# Fitting an antibody to a BON domain-containing protein

How can an antibody grip a surface that mixes oily side chains, acidic groups and exposed backbone? The first favor close packing, while the others need polar partners if they are to give up water. That is the problem posed by this site on a BON domain-containing protein from a Dehalococcoidia bacterium. All structures and binding changes here come from computation, and none was observed in an experiment.

Target: MLEVEIRVMGHVNRDWSNMFGDLAITHKMDGSTTLSGSVRDQSELRGVLSALADLGLDLISVNTKTKSNANILHEGGD

Starting antibody Fv: VH: EVQLLESGGGLVQPGGSLRLSCAASGFSIRRSNMGWVRQAPGKGLEWVSSIFRHTLYTYYADSVKGRFTISRDNSKNTLYLQMNSLRAEDTAVYYCAKIVLTATSAWVDYWGQGTLVTVSS VL: DIQMTQSPSSLSASVGDRVTITCRASQYIDNALNWYQQKPGKAPKLLIYSANNLQSGVPSRFSGSGSGTDFTLTISSLQPEDFATYYCQQGYSQPFTFGQGTKVEIK

Predicted starting complex, target first:
């Protein structure tokens, strides 16, 4: 499991989160969007990044972390 | 030229199974979002299932979830719908669909000709 | 689920008439509204995507307008080949739902 935070410029429809690995979608006041949560592996992460690229959303950042045992990673990251 | 050709429809008893195929030509299904839309006789259209190109996540309508499985064979350029535990209300023409997905919308840009599934005792 | 309601359910018009079909969403869908034409015994065919974009190969007499919840398909001068049923479909959220259809008959 990988904990991921992906930031893109632009709006992503929240109702499509299941097309992005069921990642949580948060829209920011600056016009960016954050996708956060867990993916199984690097392959799923690359699939999500490719889907975002197809939608024409410029990538701002990608941060990843191996998920801790037992506990959910705190929002606001490492 | 984009073409979608469905096959595998027919008459089946309730509780039975059927597999639909959609042979695609003029494009690669590996690089496309694909799905199935059905139309019961004399009725409107219902989005049944989708498979998304990059994440390979699948969508199913609640009415078919757990009974239907969408899949594709990229080497044969073919989309499938495995239908199990069929019910009378599954009777419809099933259309293979090539889906365009943008950040804000989704639509079907090409439809197959449809294949009829009749579930009747 | 987002419910899509079309008006009217059917209409009859003469060749050359301006025809207007409306579609209302049960909630906000921005411009994520698509229109399809279906002739008897045939698959649907895309006419308009994202409210007002004409699909390639579709005659310019077809146009779409609207945003939010209220949308309109217009045929500026009805032709005999326009006898069909027309469906709207929202592409805003899954399930991507369709309107019940509007049957257009040529007098």
């Amino acid at each position: 499991m990988l904990e991921v935070e992906i930031r893109v410029m632009g709006h992503v429809n929240r109702d499509w989160s299941n097309m992005f690995g069921d990642l949580a979608i948060t829209h920011k006041m600056d016009g960016s969007t954050t996708l956060s949560g867990s993916v199984r592996d690097q392959s799923e992460l690359r699939g999500v990044l490719s889907a975002l690229a197809d939608l024409g959303l410029d990538l701002i950042s990608v941060n990843t972390k191996t998920k801790s045992n037992a506990n959910i990673l705190h929002e606001g990251g490492d | 030229e984009v073409q979608l050709l469905e096959s595998g429809g027919g008459l089946v008893q309730p509780g039975g199974s059927l597999r639909l195929s959609c042979a695609a030509s003029g494009f690669s299904i590996r690089r496309s979002n694909m799905g199935w839309v059905r139309q019961a006789p004399g009725k409107g259209l219902e989005w049944v299932s989708s498979i998304f190109r990059h994440t390979l996540y699948t969508y199913y309508a609640d009415s078919v979830k757990g009974r239907f499985t969408i899949s594709r064979d990229n080497s044969k350029n073919t989309l499938y719908l495995q239908m199990n535990s069929l019910r009378a209300e599954d009777t419809a023409v099933y259309y293979c669909a090539k889906i365009v997905l943008t950040a804000t919308s989704a639509w079907v840009d090409y439809w197959g000709q449809g294949t009829l599934v009749t579930v009747s005792s | 689920d987002i419910q899509m309601t079309q008006s009217p359910s059917s209409l009859s018009a003469s060749v050359g008439d301006r025809v207007t079909i409306t579609c209302r969403a049960s909630q906000y869908i921005d411009n994520a509204l698509n229109w399809y034409q279906q002739k008897p015994g045939k698959a649907p065919k895309l006419l308009i995507y994202s409210a007002n974009n004409l699909q390639s190969g579709v005659p310019s007499r077809f146009s779409g307008s609207g945003s939010g919840t209220d949308f309109t398909l217009t045929i500026s001068s009805l032709q005999p080949e326009d006898f069909a049923t027309y469906y709207c479909q929202q592409g805003y959220s899954q399930p991507f739902t369709f309107g019940q259809g509007t049957k257009v008959e040529i007098k």

Binder residues carry HC for the heavy chain or LC for the light chain, numbered sequentially along each. Residues without either label belong to the target.

At the start, HC CDR-H2 lies against helical residues including M19, S50 and D54. HC CDR-H3 and LC CDR-L3 meet around W16. Each mutant is made from the running best and compared with it.

## The loops facing W16 and D54

Q: What does LC Y92S do in CDR-L3?

A: It gives a predicted gain and becomes the running best. The tyrosine's backbone hydrogen-bonds to N13 and W16, while serine keeps only the N13 bond. However, the backbone of HC T102 and HC A103 now bonds to W16, and HC A103 also pairs with the backbone of N13. Removing the ring may let CDR-H3 settle closer.

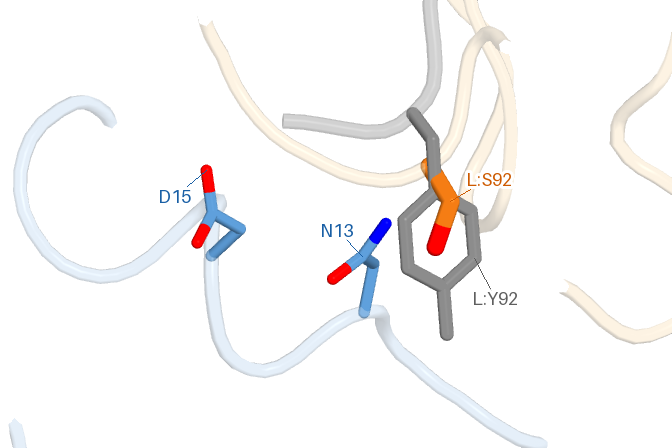
LC Y92S near N13 and D15, with the old side chain gray, the new one orange and target residues blue. Each close-up shows one of several predicted models, with close polar atoms joined by dashes; some don't hold up in repeat predictions, and the text doesn't count them.

Q: How does HC L101N fare in CDR-H3?

A: This mutant is expected to be a weaker binder and is set aside. Leucine packs on W16 and M19, whereas with asparagine the model finds no reliable arrangement. In this design, the oily contact may help hold the complex together.

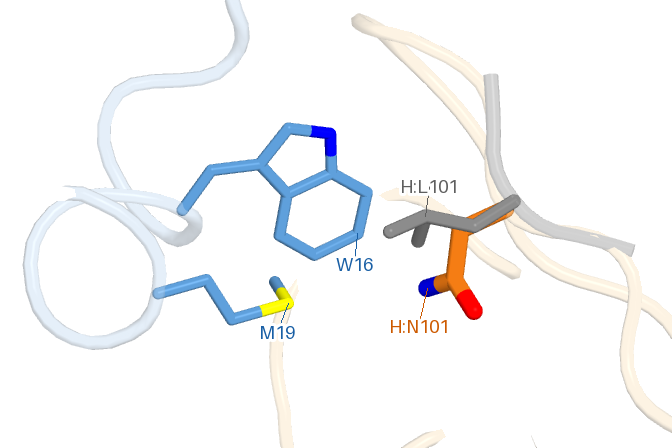
HC L101N laid onto the earlier design's pose, beside W16 and M19.

Q: What follows from HC H54I in CDR-H2?

A: A predicted loss, so histidine stays. It packs on S50, A51 and D54 and hydrogen-bonds to D54. Isoleucine packs on S50 and A53 but can bond to D54 only through its backbone. The HC R53 salt bridge and HC T55's contacts with M19 also disappear. A polar ring probably suits this acidic neighborhood better.

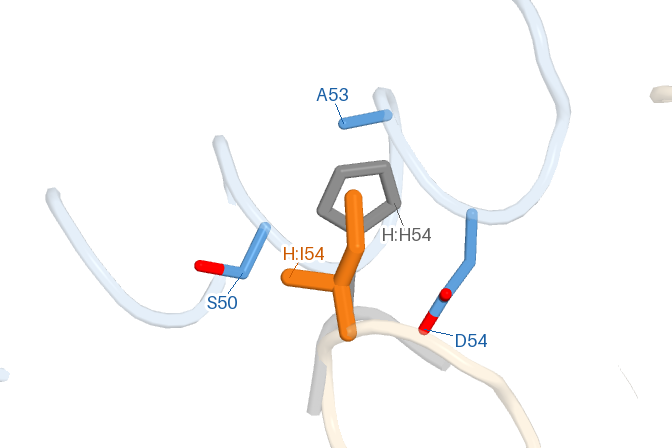
HC H54I near S50, A53 and D54, with the old binder laid onto the new pose.

## The tip of CDR-H3

Q: What is the effect of HC A103V?

A: The mutant is far less likely to bind, by the model, and is dropped. Alanine packs on L55 and L57 while its backbone bonds to N13 and W16. Valine yields no dependable pose, perhaps because its branched side chain crowds that close approach.

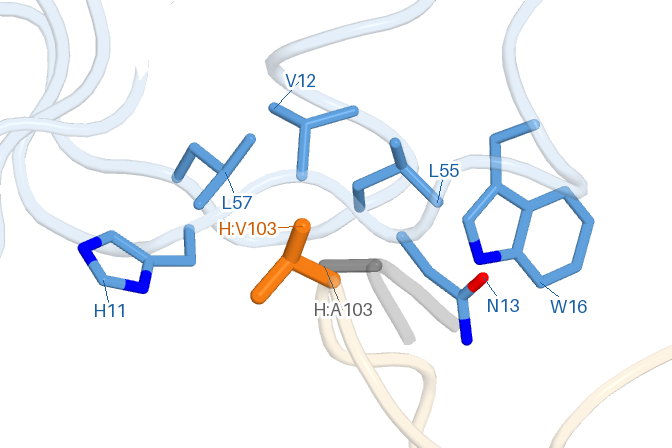
HC A103V among H11, V12, N13, W16, L55 and L57.

Q: And HC A103G?

A: This one is expected to be a stronger binder and becomes the running best. Glycine gives up the packing on L55 and L57 but keeps the backbone bonds. Elsewhere, HC N33 bonds to the backbone of D54 and HC F52 gains packing on W16 and D54, although the HC R53 salt bridge is lost. Glycine's small size and flexibility plausibly let the loops reseat.

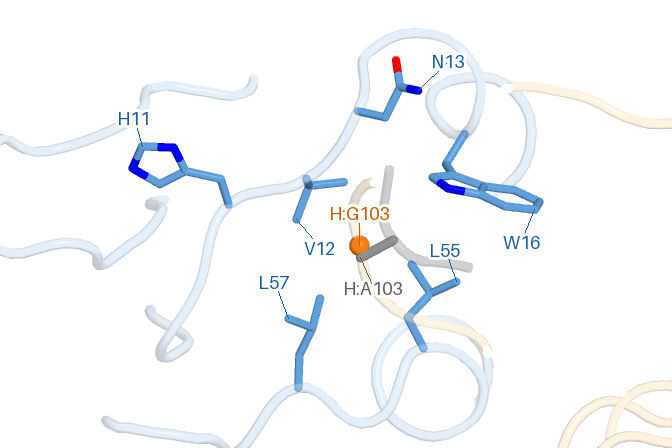
HC A103G among H11, V12, N13, W16, L55 and L57.

Q: What about HC G103I?

A: The predicted loss is large, and glycine remains. Where glycine bonds to N13 and W16, isoleucine leaves the model without a convincing complex. As with valine, bulk is the likely obstacle.

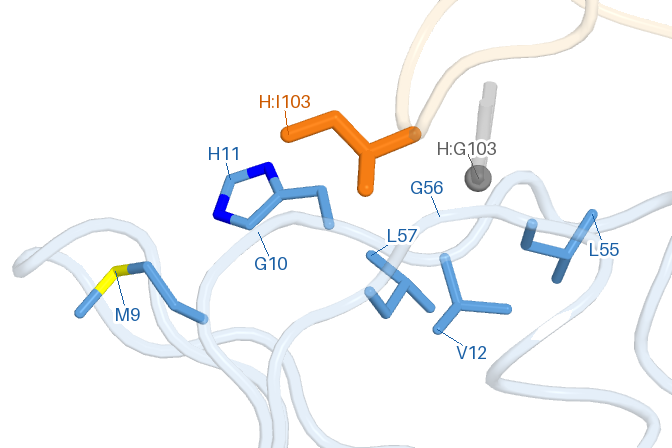
HC G103I with M9, G10, H11, V12, L55, G56 and L57.

## The light-chain edge and the heavy-chain loops

Q: What does LC Q94E change in CDR-L3?

A: Predicted binding is about the same, and glutamine is retained. It only grazes W16, and glutamate makes no lasting contact. The added charge probably stays in water.

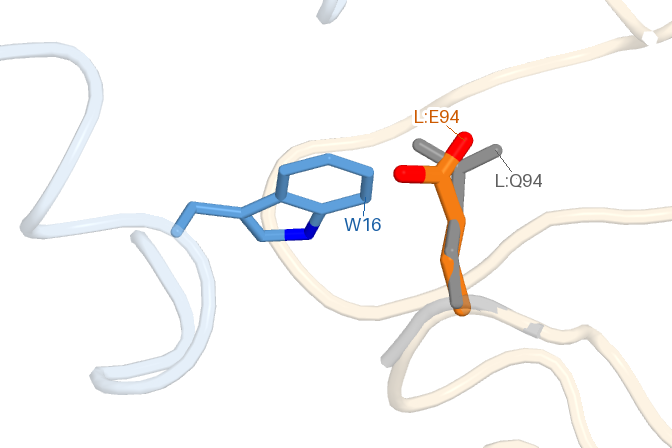
LC Q94E beside W16.

Q: How does HC H54K do, near the acidic D54?

A: It is less likely to bind, by the model, so it is not kept. Like histidine, lysine packs on S50 and A53 and bonds to D54 through its backbone. It loses the packing on D54, though, and forms no salt bridge. A nearby opposite charge does not guarantee a pairing.

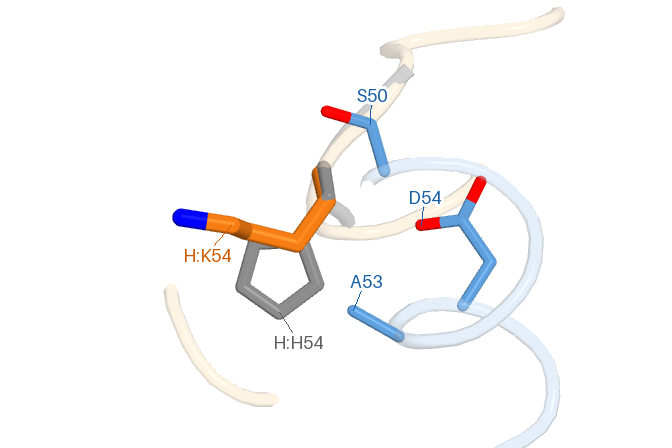
HC H54K near S50, A53 and D54.

Q: Where does HC G103S lead?

A: To a predicted loss, leaving glycine in place. Serine keeps the W16 bond but loses the backbone pairing with N13. The HC N33 and HC F52 contacts that arrived with glycine vanish, while the HC R53 salt bridge returns. Even a small side chain seems to alter how the loops sit.

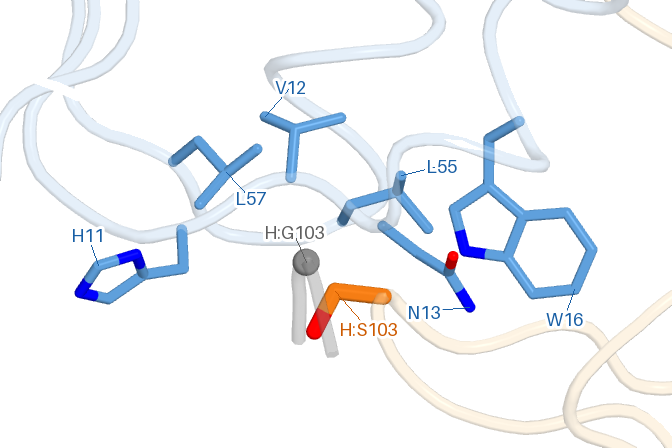
HC G103S among H11, V12, N13, W16, L55 and L57.

Q: One position earlier, what does HC T102H do?

A: The mutant is expected to be a much weaker binder and is discarded. Threonine brushes W16 and L55, and histidine brushes L55 and G56. The clearer change is next door, where HC G103 trades its N13 and W16 bonds for one to L55. Position 102 may matter mainly by shaping the loop.

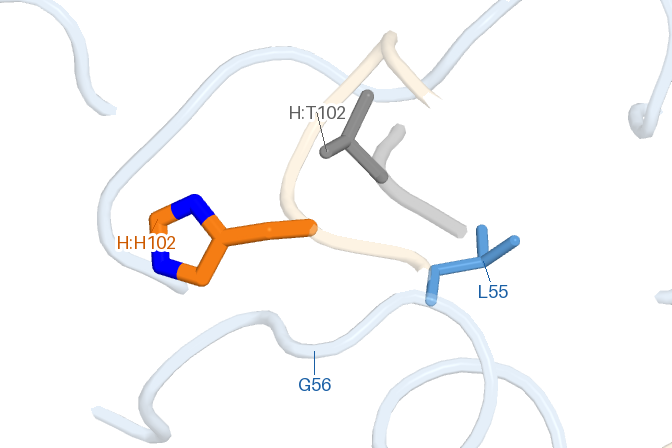
HC T102H beside L55 and G56.

Q: What comes of HC R53Y in CDR-H2?

A: The model predicts a loss, and arginine stays. It bonds to the backbone of A53 and D54 and packs on D54, whereas tyrosine only hydrogen-bonds to D54. The pose shifts, costing HC N33 its bond to D54 and HC F52 its packing on W16 and D54. Arginine's long, flexible arm may be better at reaching backbone oxygens.

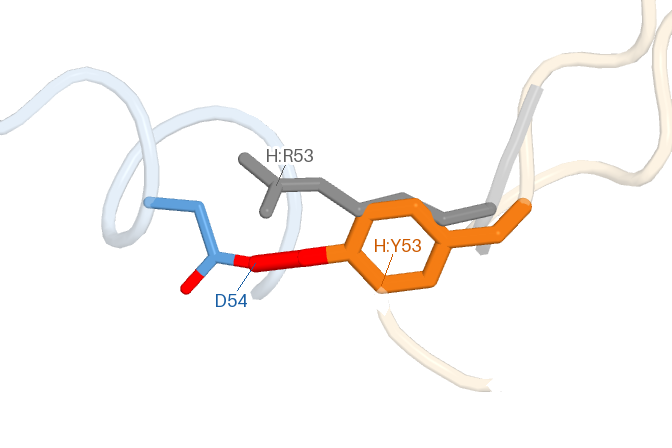
HC R53Y near D54, with the old binder laid onto the new pose.

Q: How does HC G103Y compare with the running best?

A: It is far less likely to bind, by the model, and goes no further. Glycine's backbone bonds to N13 and W16 give way to an uncertain pose. The ring presumably cannot fit where the two chains come so close.

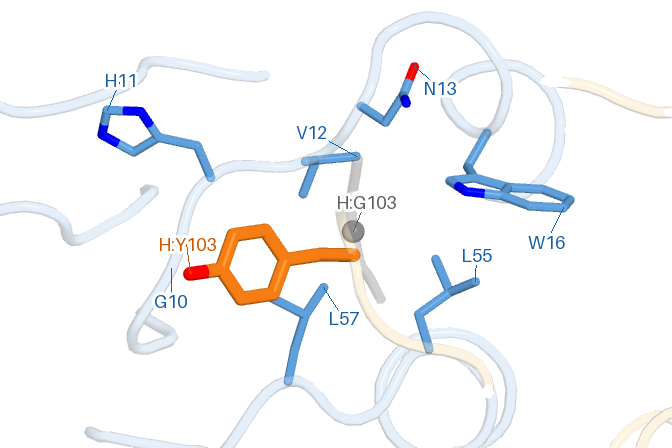
HC G103Y with G10, H11, V12, N13, W16, L55 and L57.

Q: What is the result of LC S93N in CDR-L3?

A: There is essentially no predicted change, so serine stays. Both small polar residues rest against D15, which appears to accept either.

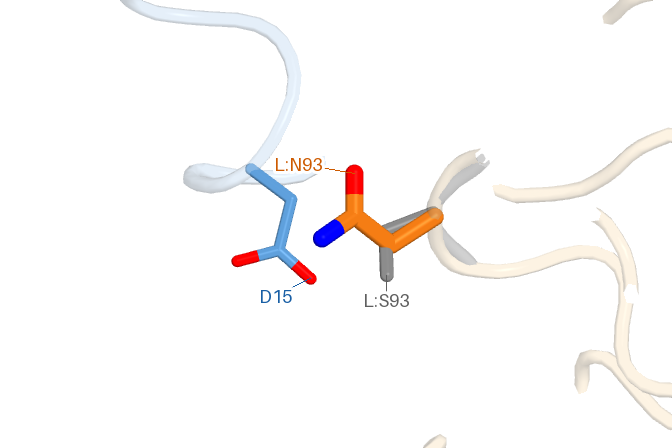
LC S93N beside D15.

## The heavy chain around D54 and L55

Q: What does HC L101N do in the design that carries HC A103G?

A: It brings a large predicted gain and becomes the running best. Leucine here packs on W16, D54 and L55, while asparagine only skims D54, L55 and G56. Around it, HC F52 gains packing on L55, HC Y57 reaches W16, and HC G103 exchanges its W16 bond for backbone pairing with L55.

The same substitution was a predicted loss with alanine at HC 103. Glycine may allow a rearrangement in which the aromatic residues take over leucine's packing role. A substitution's value can depend on its neighbors.

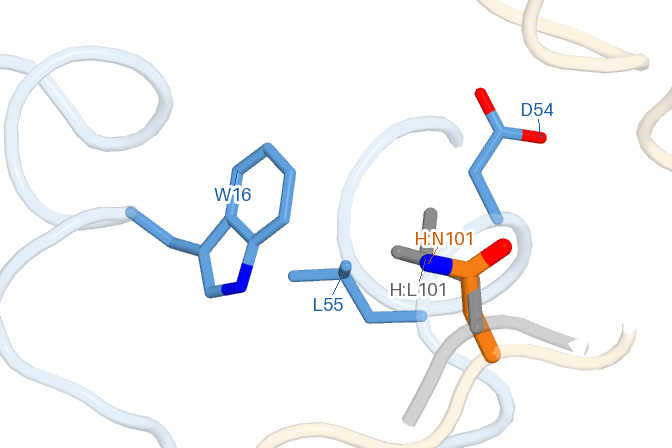
HC L101N near W16, D54 and L55.

Q: And HC R53Y in this setting?

A: The mutant is expected to be a far weaker binder and is rejected. Tyrosine packs on A53 and D54 and bonds to D54 through its backbone, but arginine's bond to the backbone of A53 is gone. That bond disappears in both tyrosine mutants, which suggests that it matters.

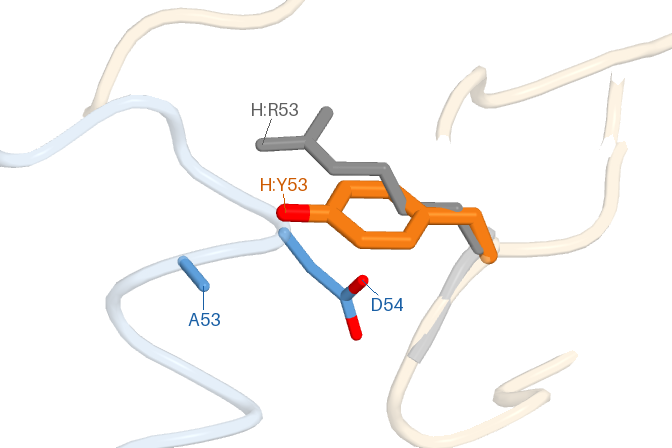
HC R53Y near A53 and D54.

Q: What happens with HC F52I in CDR-H2?

A: A large loss is predicted, so phenylalanine remains. Its ring packs on W16, M19, D54 and L55, while isoleucine gives no trustworthy pose. Being oily is apparently not enough, and spanning this patch may take a broad, flat side chain.

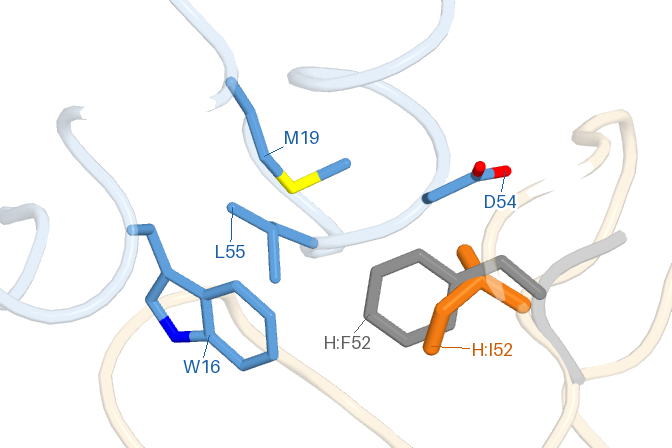
HC F52I laid onto the earlier design's pose, among W16, M19, D54 and L55.

Q: How does HC T102P fare in CDR-H3?

A: By the model it is much less likely to bind, and threonine is kept. Threonine hardly touches L55, whereas proline packs on it and gains a backbone bond to W16. Yet HC T104 loses its packing on H11 and N13 and its bond to N13. As with histidine, the cost seems to fall on a neighbor's hold on N13.

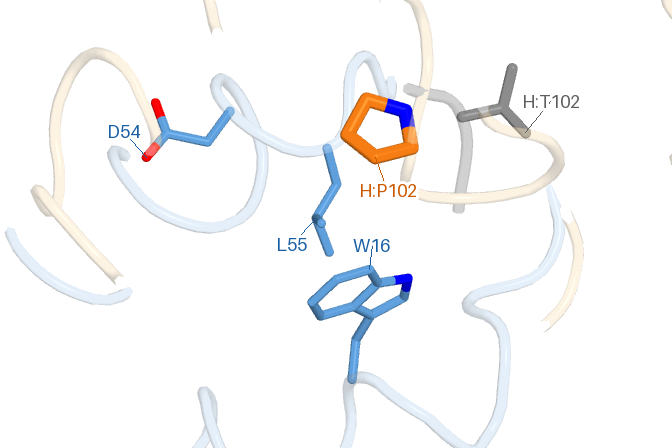
HC T102P near W16, D54 and L55.

## What this target wants

The best design overall carries LC Y92S + HC A103G + HC L101N. It is expected to be a much stronger binder than the start, and the model is confident in its interface.

Final design: VH: EVQLLESGGGLVQPGGSLRLSCAASGFSIRRSNMGWVRQAPGKGLEWVSSIFRHTLYTYYADSVKGRFTISRDNSKNTLYLQMNSLRAEDTAVYYCAKIVNTGTSAWVDYWGQGTLVTVSS VL: DIQMTQSPSSLSASVGDRVTITCRASQYIDNALNWYQQKPGKAPKLLIYSANNLQSGVPSRFSGSGSGTDFTLTISSLQPEDFATYYCQQGSSQPFTFGQGTKVEIK

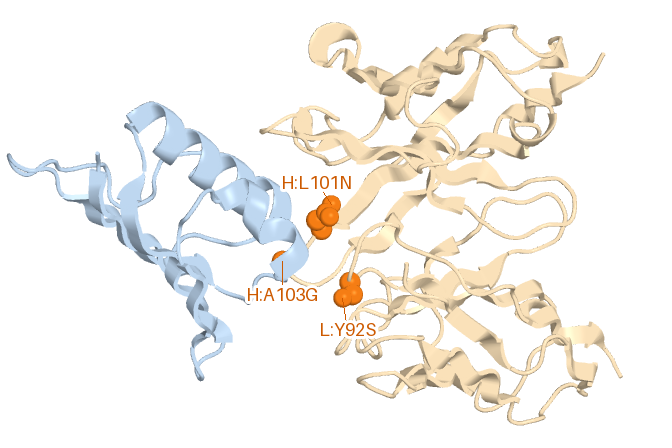
The whole final complex, with the target pale blue, the binder pale orange and side chains that differ from the start as orange spheres.

The predictions favor aromatic cover for the oily patch, with phenylalanine at HC 52 on W16, M19 and L55, joined by HC Y57 on W16 and M19. Around D54 they favor hydrogen bonding, from histidine at HC 54 together with HC N33 and HC T55. Arginine is preferred at HC 53, where it reaches the backbone of A53 and needs no salt bridge.

In CDR-H3, they favor glycine at HC 103, pairing with the backbone of N13 and L55, while HC T104 holds H11 and N13. Threonine is preferred at HC 102, and asparagine at HC 101 once that glycine is present. On the light chain, a small serine at LC 92 suits N13, while LC 93 and LC 94 tolerate the similar residues tried.

The predictions argue against bulk at HC 103, histidine or proline at HC 102, and replacing HC F52, HC R53 or HC H54 with residues that merely look suited by oiliness, size or charge.